# Designing a minibinder against a tRNA-m1A22 methylase

The target was a tRNA-m1A22 methylase from the Pseudomonas syringae group, possibly a single domain of that protein. Its binding site combined a helical surface, a set of β-strands and the loops around them. The binder was a helical miniprotein of 73 residues.

Target sequence: MPTGARLADIGSDHGYLPVALMKRGVITAAVAGEVALTPFCAAERTVRENDLDQRIIVRLANGLAAIEPGDGITAVSICGMGGETIRDILDSGKARLNGRERLILQPNGGEQPLRVWLMENGYRIVCEEVLRENRFDYEIIIAEPEGPVT

Starting binder: SSARLAGLGRVPRLGEAMEFLREVRRRHGPRRALLAMVELLLVAAYEGVDPDSPAEVRAFVERFEREWFERNR

Predicted complex (target, then binder):
């Protein structure tokens, strides 16, 4: 099992996911990107209250602009958004990616354009789970860049 | 290569975690339940839980649920 995963979490619920994964030892560092000030401040508070502010960096940034050179990101999570929004975040910010990151995507509907974008941009879907519960759909797509071609 | 794609389902099926996710949604709302689902799947993959072993999946989900509620009231 690889260790040392470094997560960029885009627009999550007040830093929940990076804190949760850090406490379980799944990741060693994270960037939490928030586009709006209120969720940015909430995420900063959550990170500080868990004594993780030296390993989790919260940034006020639009989409993948939260990722900076030297962050060493190995996985990107984008959860709780429509599939077309996730696609647009990935497409507009793909220059911030080095092409080796695992994508962990949780679309709230509209996932077909996202699947198309992934296939067209050199990603392979390695896990897709769908759970329908009353009025809510829970879907996760895990995608990886295709391996090097030699 | 078809066998390799089938093997990529090495995370537990979410059906085994339905009661957990339903309870998280009830207590903490639907957004937190979505993220708890993501956490569960990533932890299962990290720990190498065998998705083809119902006993292993059930044991993992039961342990994950206890730990999750201990950490999240």
């Amino acid at each position: 099992m690889p260790t040392g995963a470094r997560l960029a979490d885009i627009g999550s619920d007040h830093g929940y996911l990076p804190v949760a994964l850090m406490k379980r030892g799944v990741i060693t560092a994270a960037v939490a990107g928030e586009v709006a000030l209120t969720p940015f401040c909430a995420a900063e508070r959550t990170v500080r209250e868990n004594d993780l502010d030296q390993r989790i960096i919260v940034r006020l940034a639009n989409g993948l602009a939260a990722i900076e050179p030297g962050d060493g990101i190995t996985a990107v999570s984008i959860c709780g958004m429509g599939g077309e929004t996730i696609r647009d975040i990935l497409d507009s910010g793909k220059a911030r990616l080095n092409g080796r990151e695992r994508l962990i995507l949780q679309p709230n509907g509209g996932e077909q354009p996202l699947r198309v974008w992934l296939m067209e941009n050199g990603y392979r879907i390695v896990c897709e789970e769908v759970l329908r519960e009353n009025r809510f759909d829970y879907e996760i797509i895990i995608a990886e860049p295709e391996g090097p071609v030699t | 290569s078809s066998a390799r794609l089938a093997g990529l389902g090495r995370v537990p099926r979410l059906g085994e975690a339905m009661e957990f996710l339903r309870e998280v949604r009830r207590r903490h709302g639907p957004r937190r339940a979505l993220l708890a689902m993501v956490e569960l799947l990533l932890v299962a993959a990290y720990e190498g839980v065998d998705p083809d072993s119902p006993a292993e999946v059930r044991a993992f989900v039961e342990r994950f649920e206890r730990e999750w509620f201990e950490r999240n009231r």

All structures here were computed, so every effect on binding is a prediction and none is a measurement.

In the starting model, binder helix 3 lay across the site, touching target Y16, L17, L21 and R24 on the helical side and target I104, Q106, Y138 and I140 on the strands. Helices 1 and 2 reached the target's strand from C127 to E133, while helix 4 met target Y16 and R24. Each mutant was compared with the parent, meaning the best design up to that point. Substitutions always refer to the binder.

## The start of helix 3 and the end of helix 4

L34→P replaced a leucine near the start of helix 3 that rested against target Q106 and Y138. The modelled interface improved, and this mutant became the parent. Proline kept both partners, so no new contact explained the gain. Its ring restricts the backbone and is often well accommodated in the first turn of a helix, so it may have steadied this end of helix 3.

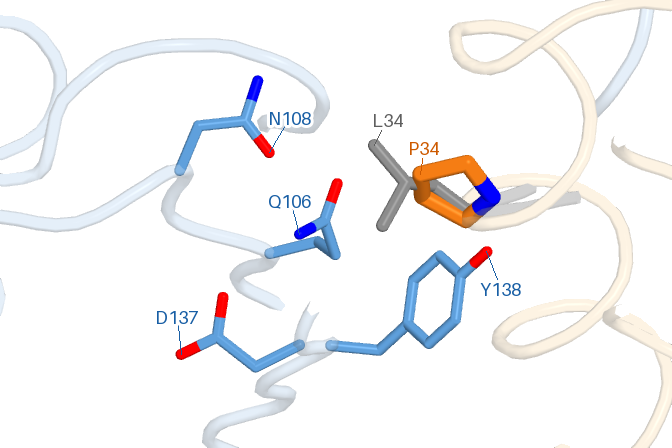
L34→P near target Q106 and Y138, with the old side chain in gray, the new one in orange and target residues in blue. Throughout, dashed lines are the polar contacts of just the one model drawn; a bond that most other predictions lack is treated as absent in the text.

R71→Q altered a helix 4 arginine that lay against target R24, bringing like charges together. The predicted effect was neutral, and the parent was retained. Glutamine removed the charge but only grazed R24. Relief from repulsion may have been offset by lost packing, or both may have mattered little.

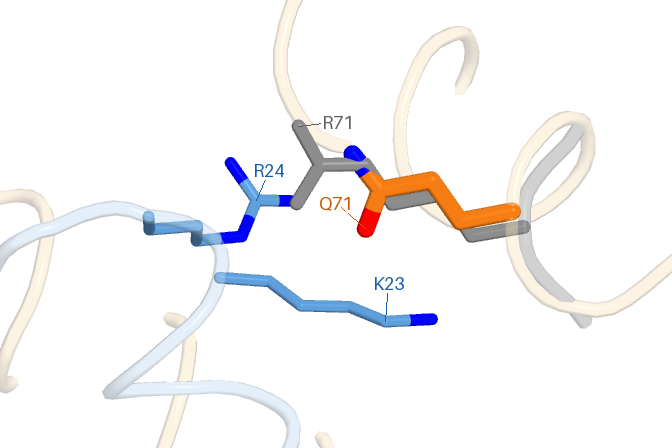
R71→Q beside target K23 and R24.

## Helices 1 and 2 and the target's strands

P12→L changed a helix 1 proline that had no consistent contact with the target. The predicted effect was positive, and the substitution was carried forward with P34. The new leucine settled against target L131, which binder L14 no longer touched, and binder R13 gained a salt bridge to target E129. Leucine against leucine is a good way to bury nonpolar surface, and the neighboring changes suggest that removing proline also let this segment sit differently.

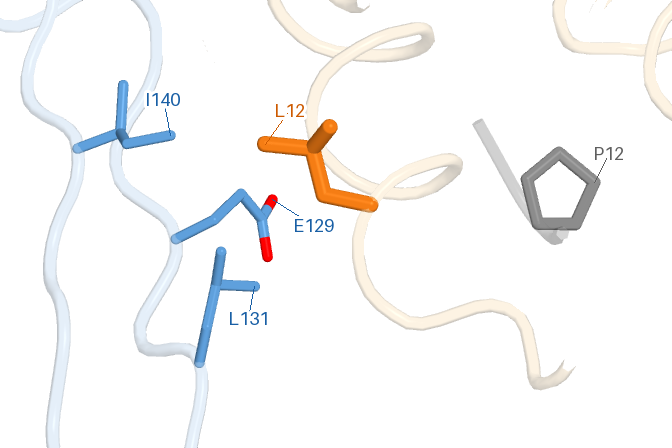
P12→L near target E129, L131 and I140, with the old binder superimposed on the new pose.

R10→N/L12→R/R25→V changed three residues together. Binder R10 had only brushed target E129, L12 covered target L131, and R25 formed a salt bridge with target E133 while leaning on target F136. The modelled interface deteriorated, so the parent stood.

N10 and R12 made only marginal contact with target E129, and position 12 no longer covered L131. V25 still touched F136 but could not pair with E133. The bridge from binder R13 to target E129 also disappeared, as did packing of binder M18 on target E133 and binder V38 on target Q106. New contacts from binder L5 to target V126 and binder P30 to target F136 evidently did not compensate. Losing nonpolar cover and charge pairing is a plausible explanation, although no single substitution can be blamed.

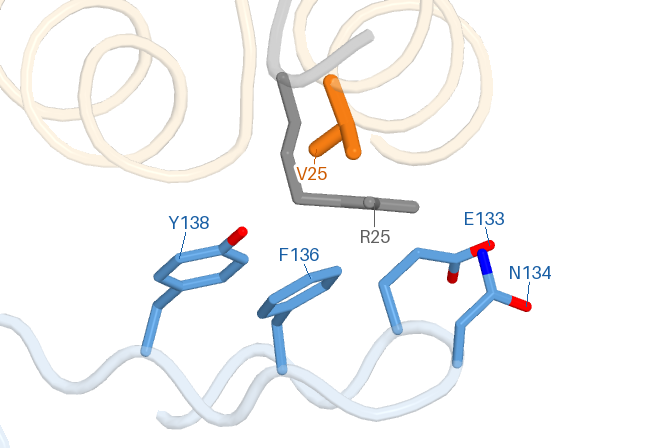
R25→V among target E133, N134, F136 and Y138.

L5→R/R31→S/L41→F replaced two leucines that both touched target I142, along with a loop arginine that hydrogen-bonded to the backbone of target G80. The combination was predicted to be harmful and was dropped. R5 sat near the like charge of target R102, S31 hydrogen-bonded to target D13, and F41 spread across target C127, I140 and I142. Binder S2 lost its hydrogen bond to target E144, while binder E39 gained packing against target R24. Exchanging a nonpolar contact for repulsion at position 5 may have been costly, but the effects could not be separated.

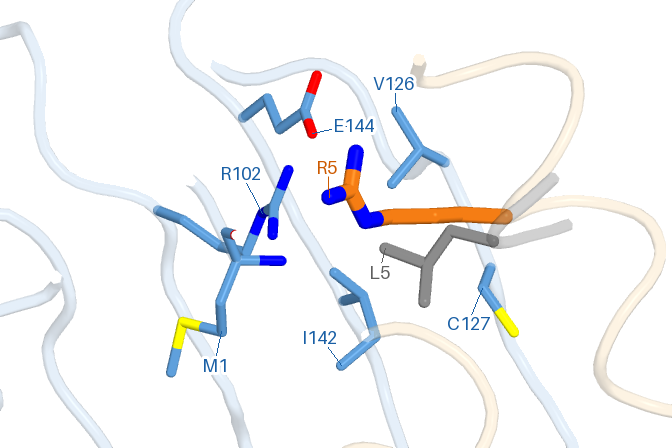
L5→R near target R102, V126, C127, I142 and E144.

E16→F put an aromatic ring in place of a helix 2 glutamate that had no lasting target contact. The modelled interface was about as good as before, and the parent was kept. Phenylalanine found no partner on the target either, although binder M37 now touched target I140. A hydrophobic side chain presumably adds little when it has no target surface to cover.

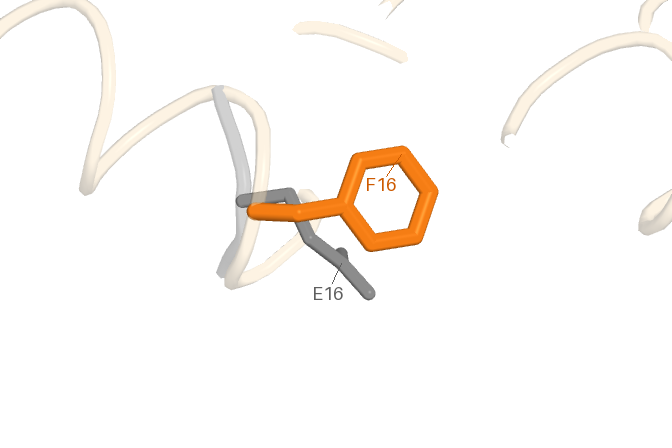
E16→F, with no target residue close enough to be drawn.

## Helix 3 and its neighbors

A36→M lengthened a helix 3 residue that just reached target Y16. It was predicted to be harmless but offered no gain, so the parent stayed. Methionine made the same glancing contact, which suggests that the extra length was not directed into the interface.

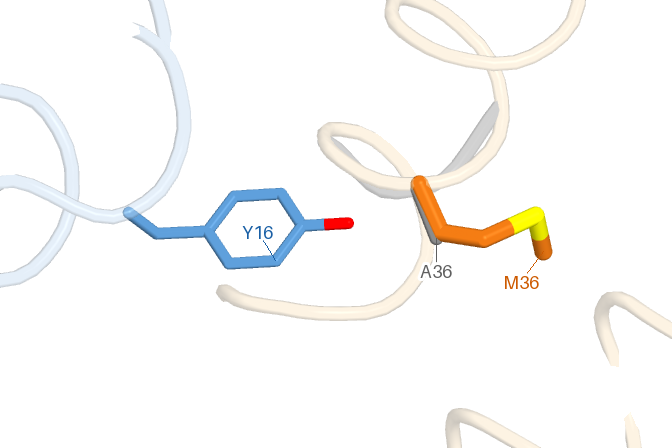
A36→M beside target Y16.

Y46→A removed a ring that lay over target G25 and V26 and hydrogen-bonded to the G25 backbone. The predicted effect was neutral, leaving the parent in place. Alanine retained only the V26 contact, and binder M37 picked up target I140. The tyrosine's hydrogen bond seems to have been dispensable, perhaps because water can satisfy an exposed loop backbone about as well.

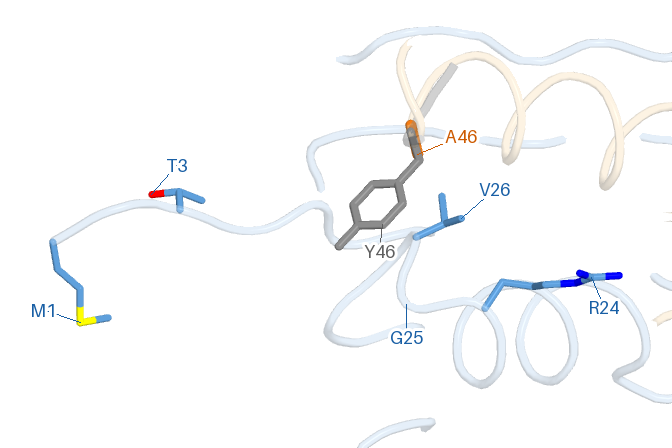
Y46→A near target M1, R24, G25 and V26.

E16→F/L21→G/A45→E combined the earlier phenylalanine substitution with changes in helices 2 and 3. Binder E16 had no regular partner, L21 lay against target E133 and Y138, and A45 scarcely reached target M1. The set was predicted to be helpful, and all three substitutions passed into the new parent.

E45 formed a salt bridge with target R102 and a hydrogen bond to the backbone of target M1. F16 remained away from the target, and G21 only skimmed target E133. Binder S2 lost its bond to target E144, and binder M18 lost contact with E133. A carboxylate suits a spot offering both an arginine and a backbone partner, making E45 an attractive explanation. However, only F16 had been tested alone, and removing the bulk of L21 may also have contributed.

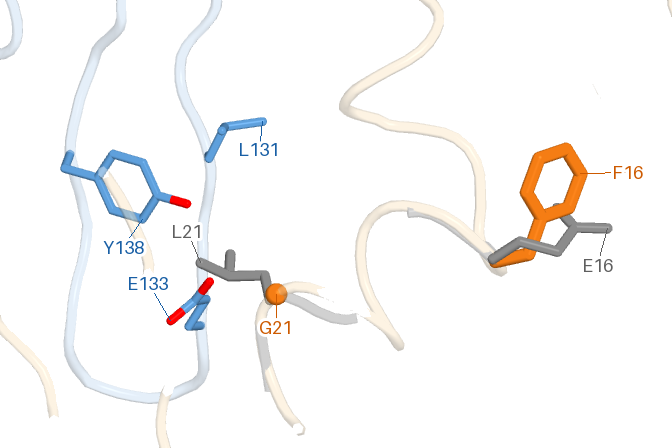
L21→G and E16→F, with target L131, E133 and Y138.

## The rim of the site

N72→W enlarged a residue just past helix 4 that had only grazed target Y16. The modelled interface neither improved nor deteriorated, and the substitution was not kept. Tryptophan covered target Y16, V19 and A20, and binder R71 moved from target R24 to K23. Hydrogen bonds also appeared from binder R32 to the target D13 backbone and from the binder F64 backbone to target R24. These added contacts did not explain the neutral outcome, a reminder that a larger contact area need not mean better predicted binding.

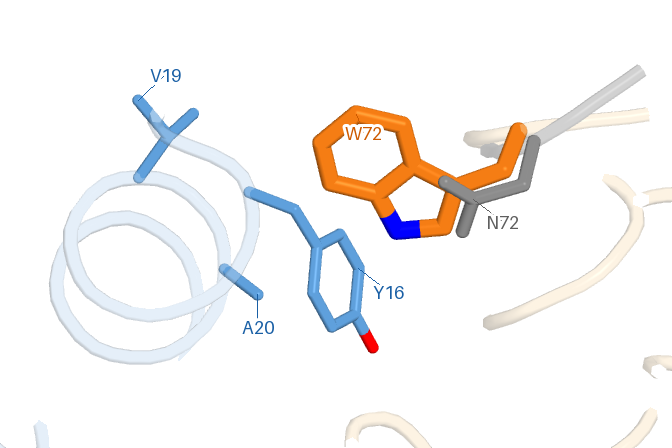
N72→W against target Y16, V19 and A20.

G9→K added a long, charged side chain to helix 1, where glycine had sat at the edge of contact with target C127 and E129. The predicted effect was negative, so glycine stayed. Lysine touched C127 without forming a salt bridge to E129. Binder L12 gained contact with E129, but the backbone of binder R10 lost its hydrogen bond to that residue, and binder M18 and M37 both left target L131. Glycine's small size or backbone freedom may have allowed a close fit that lysine disturbed.

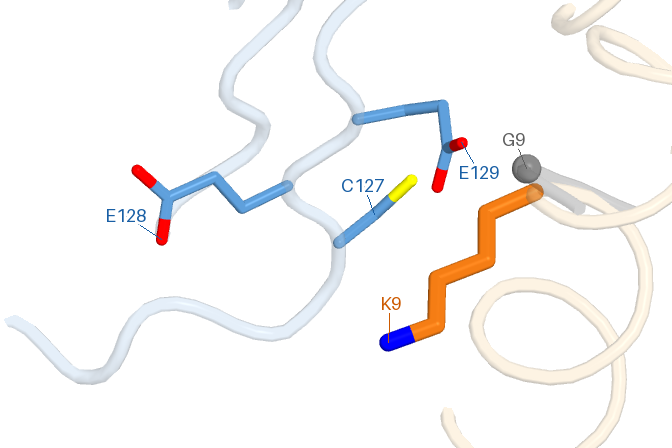
G9→K beside target C127, E128 and E129.

## Contacts around target I140 and I142

R31→Q/L41→Y/Y46→R replaced an arginine now only lightly touching target D13, a leucine against target I142, and the tyrosine over target G25 and V26. The modelled interface deteriorated, and the parent was retained.

Q31 stayed marginal, and R46 reproduced the tyrosine's contacts, including the backbone hydrogen bond. Y41 touched target C127 and I142. Binder L5 lost I142, while binder L12 gained target I140. A ring at position 41 may have crowded L5. Both mutants with an aromatic residue there fared worse, but both also changed R31 and another position, so crowding remained a hypothesis.

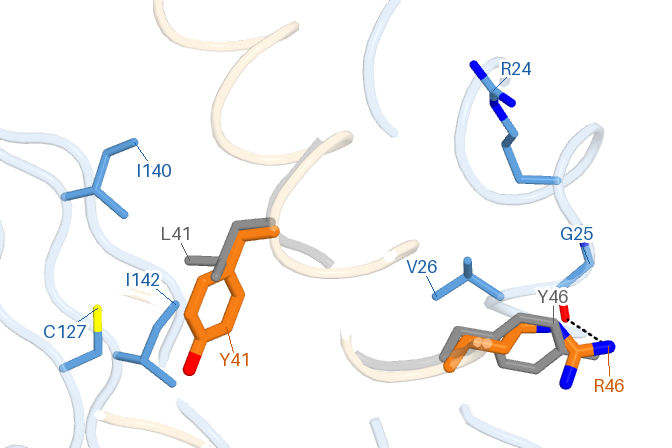
Y46→R and L41→Y, with target R24, G25, V26, C127, I140 and I142.

L5→M exchanged the leucine on target C127 and I142 for a more flexible nonpolar residue. This was predicted to be harmless, with no advantage over the parent, which was kept. Methionine held the same partners. Together with the earlier arginine mutant, this suggested that nonpolar character mattered more here than exact shape.

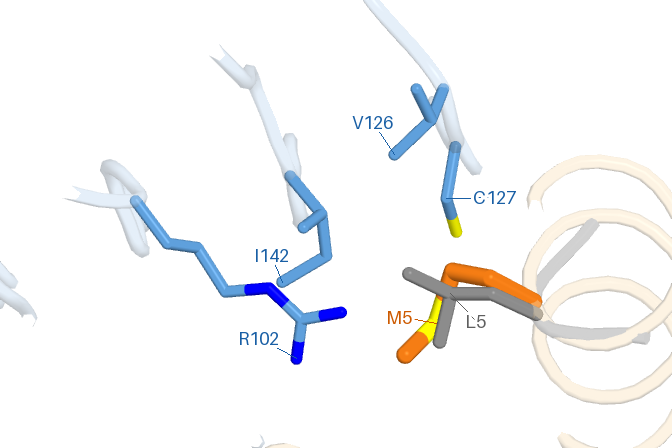
L5→M near target R102, V126, C127 and I142.

R10→K preserved the charge of a residue whose backbone hydrogen-bonded to target E129. The predicted effect was neutral, and arginine stayed. Lysine engaged E129 through a salt bridge instead. Elsewhere, binder R32 lost its bridge to target D13, and binder E39 and W68 lost their hydrogen bonds to target Y16. The local gain may have balanced those losses, or these polar contacts may each have carried little weight.

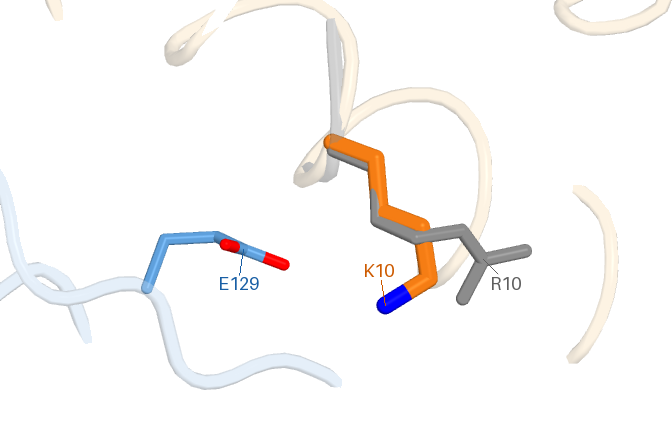
R10→K beside target E129.

V38→L enlarged a central helix 3 residue nestled among target L17, Q106 and I140. The modelled interface held level, so the parent was unchanged. Leucine kept L17 and I140 and reached target I104 in place of Q106. Binder R13 gained a hydrogen bond to the target V130 backbone, while binder R32 and L35 lost their interactions with target D13, and binder E39 lost its bond to target Y16. The pocket apparently accepted either aliphatic residue with some rearrangement.

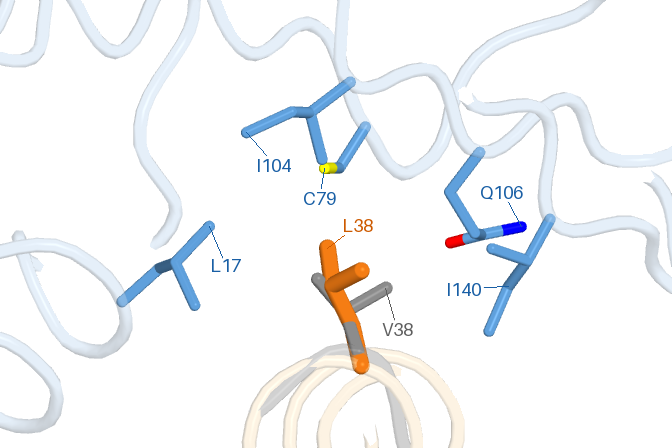
V38→L among target L17, C79, I104, Q106 and I140.

L41→V shortened the side chain resting on target I142. The substitution was predicted to make little difference and was not adopted. Valine hardly reached I142. Binder L5 gained target V126, binder M18 lost target L131, and binder R32 and L35 again lost their interactions with target D13. Full contact from position 41 therefore seemed unnecessary, possibly because L5 also covered that patch.

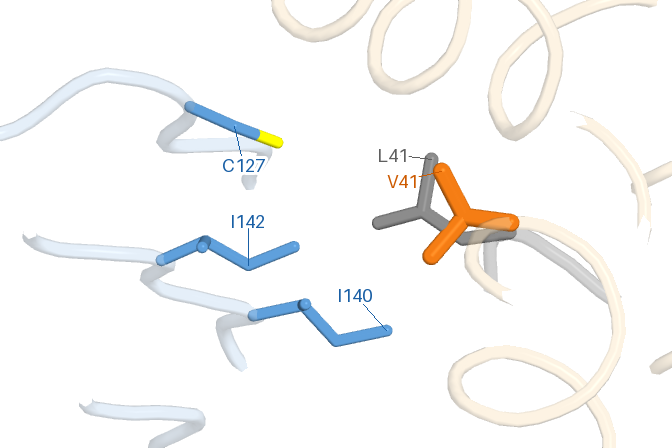
L41→V near target C127, I140 and I142.

## Helix 4 against target R24

F64→K replaced a phenylalanine that lay against target R24. It was predicted to be harmful and was discarded. Lysine placed a positive charge near that arginine, binder R71 ceased to pack against it, and binder R63 was no longer close to it. An aromatic ring can interact favorably with arginine's flat, cationic group, so the substitution probably traded a useful contact for repulsion.

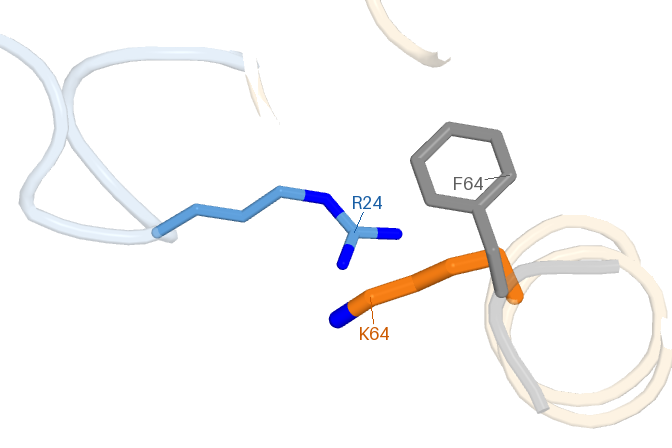
F64→K beside target R24.

## What the predictions favor

The best design carried P12→L/E16→F/L21→G/L34→P/A45→E. Its modelled interface was far better than that of the starting binder and was predicted with confidence.

Final binder: SSARLAGLGRVLRLGFAMEFGREVRRRHGPRRAPLAMVELLLVAEYEGVDPDSPAEVRAFVERFEREWFERNR

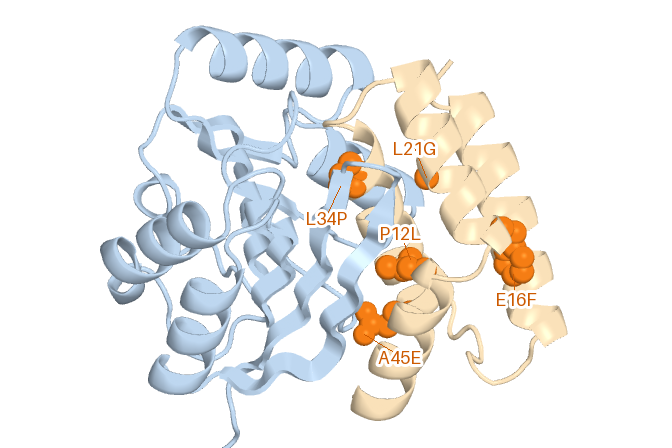
The whole final complex, with the target in pale blue, the binder in pale orange and side chains that differ from the start as orange spheres.

The predictions favored a nonpolar core along binder helix 3. Proline was preferred to leucine at position 34, against target Q106 and Y138, and either valine or leucine served at position 38. Binder L35 and L42 extended this core, although neither was varied. On the strands, the models favored leucine at binder position 12 over target L131 and glycine rather than lysine at position 9. They accepted leucine or methionine at position 5 and leucine or valine at position 41.

Around the core, the best model paired opposite charges: binder R13 with target E129, binder R25 with target E133, binder E45 with target R102, and binder E39 and E67 with target R24. None of these pairs was tested in isolation. Target R24 also favored an aromatic neighbor at binder position 64.

The clearest substitutions to avoid were lysines at binder positions 9 and 64. Arginine at 5 or 12 and aromatic rings at 41 were suspect, though seen only in combinations. Extra bulk at 16, 36 or 72 brought no predicted benefit on its own, and the tyrosine at 46 could be removed without predicted cost.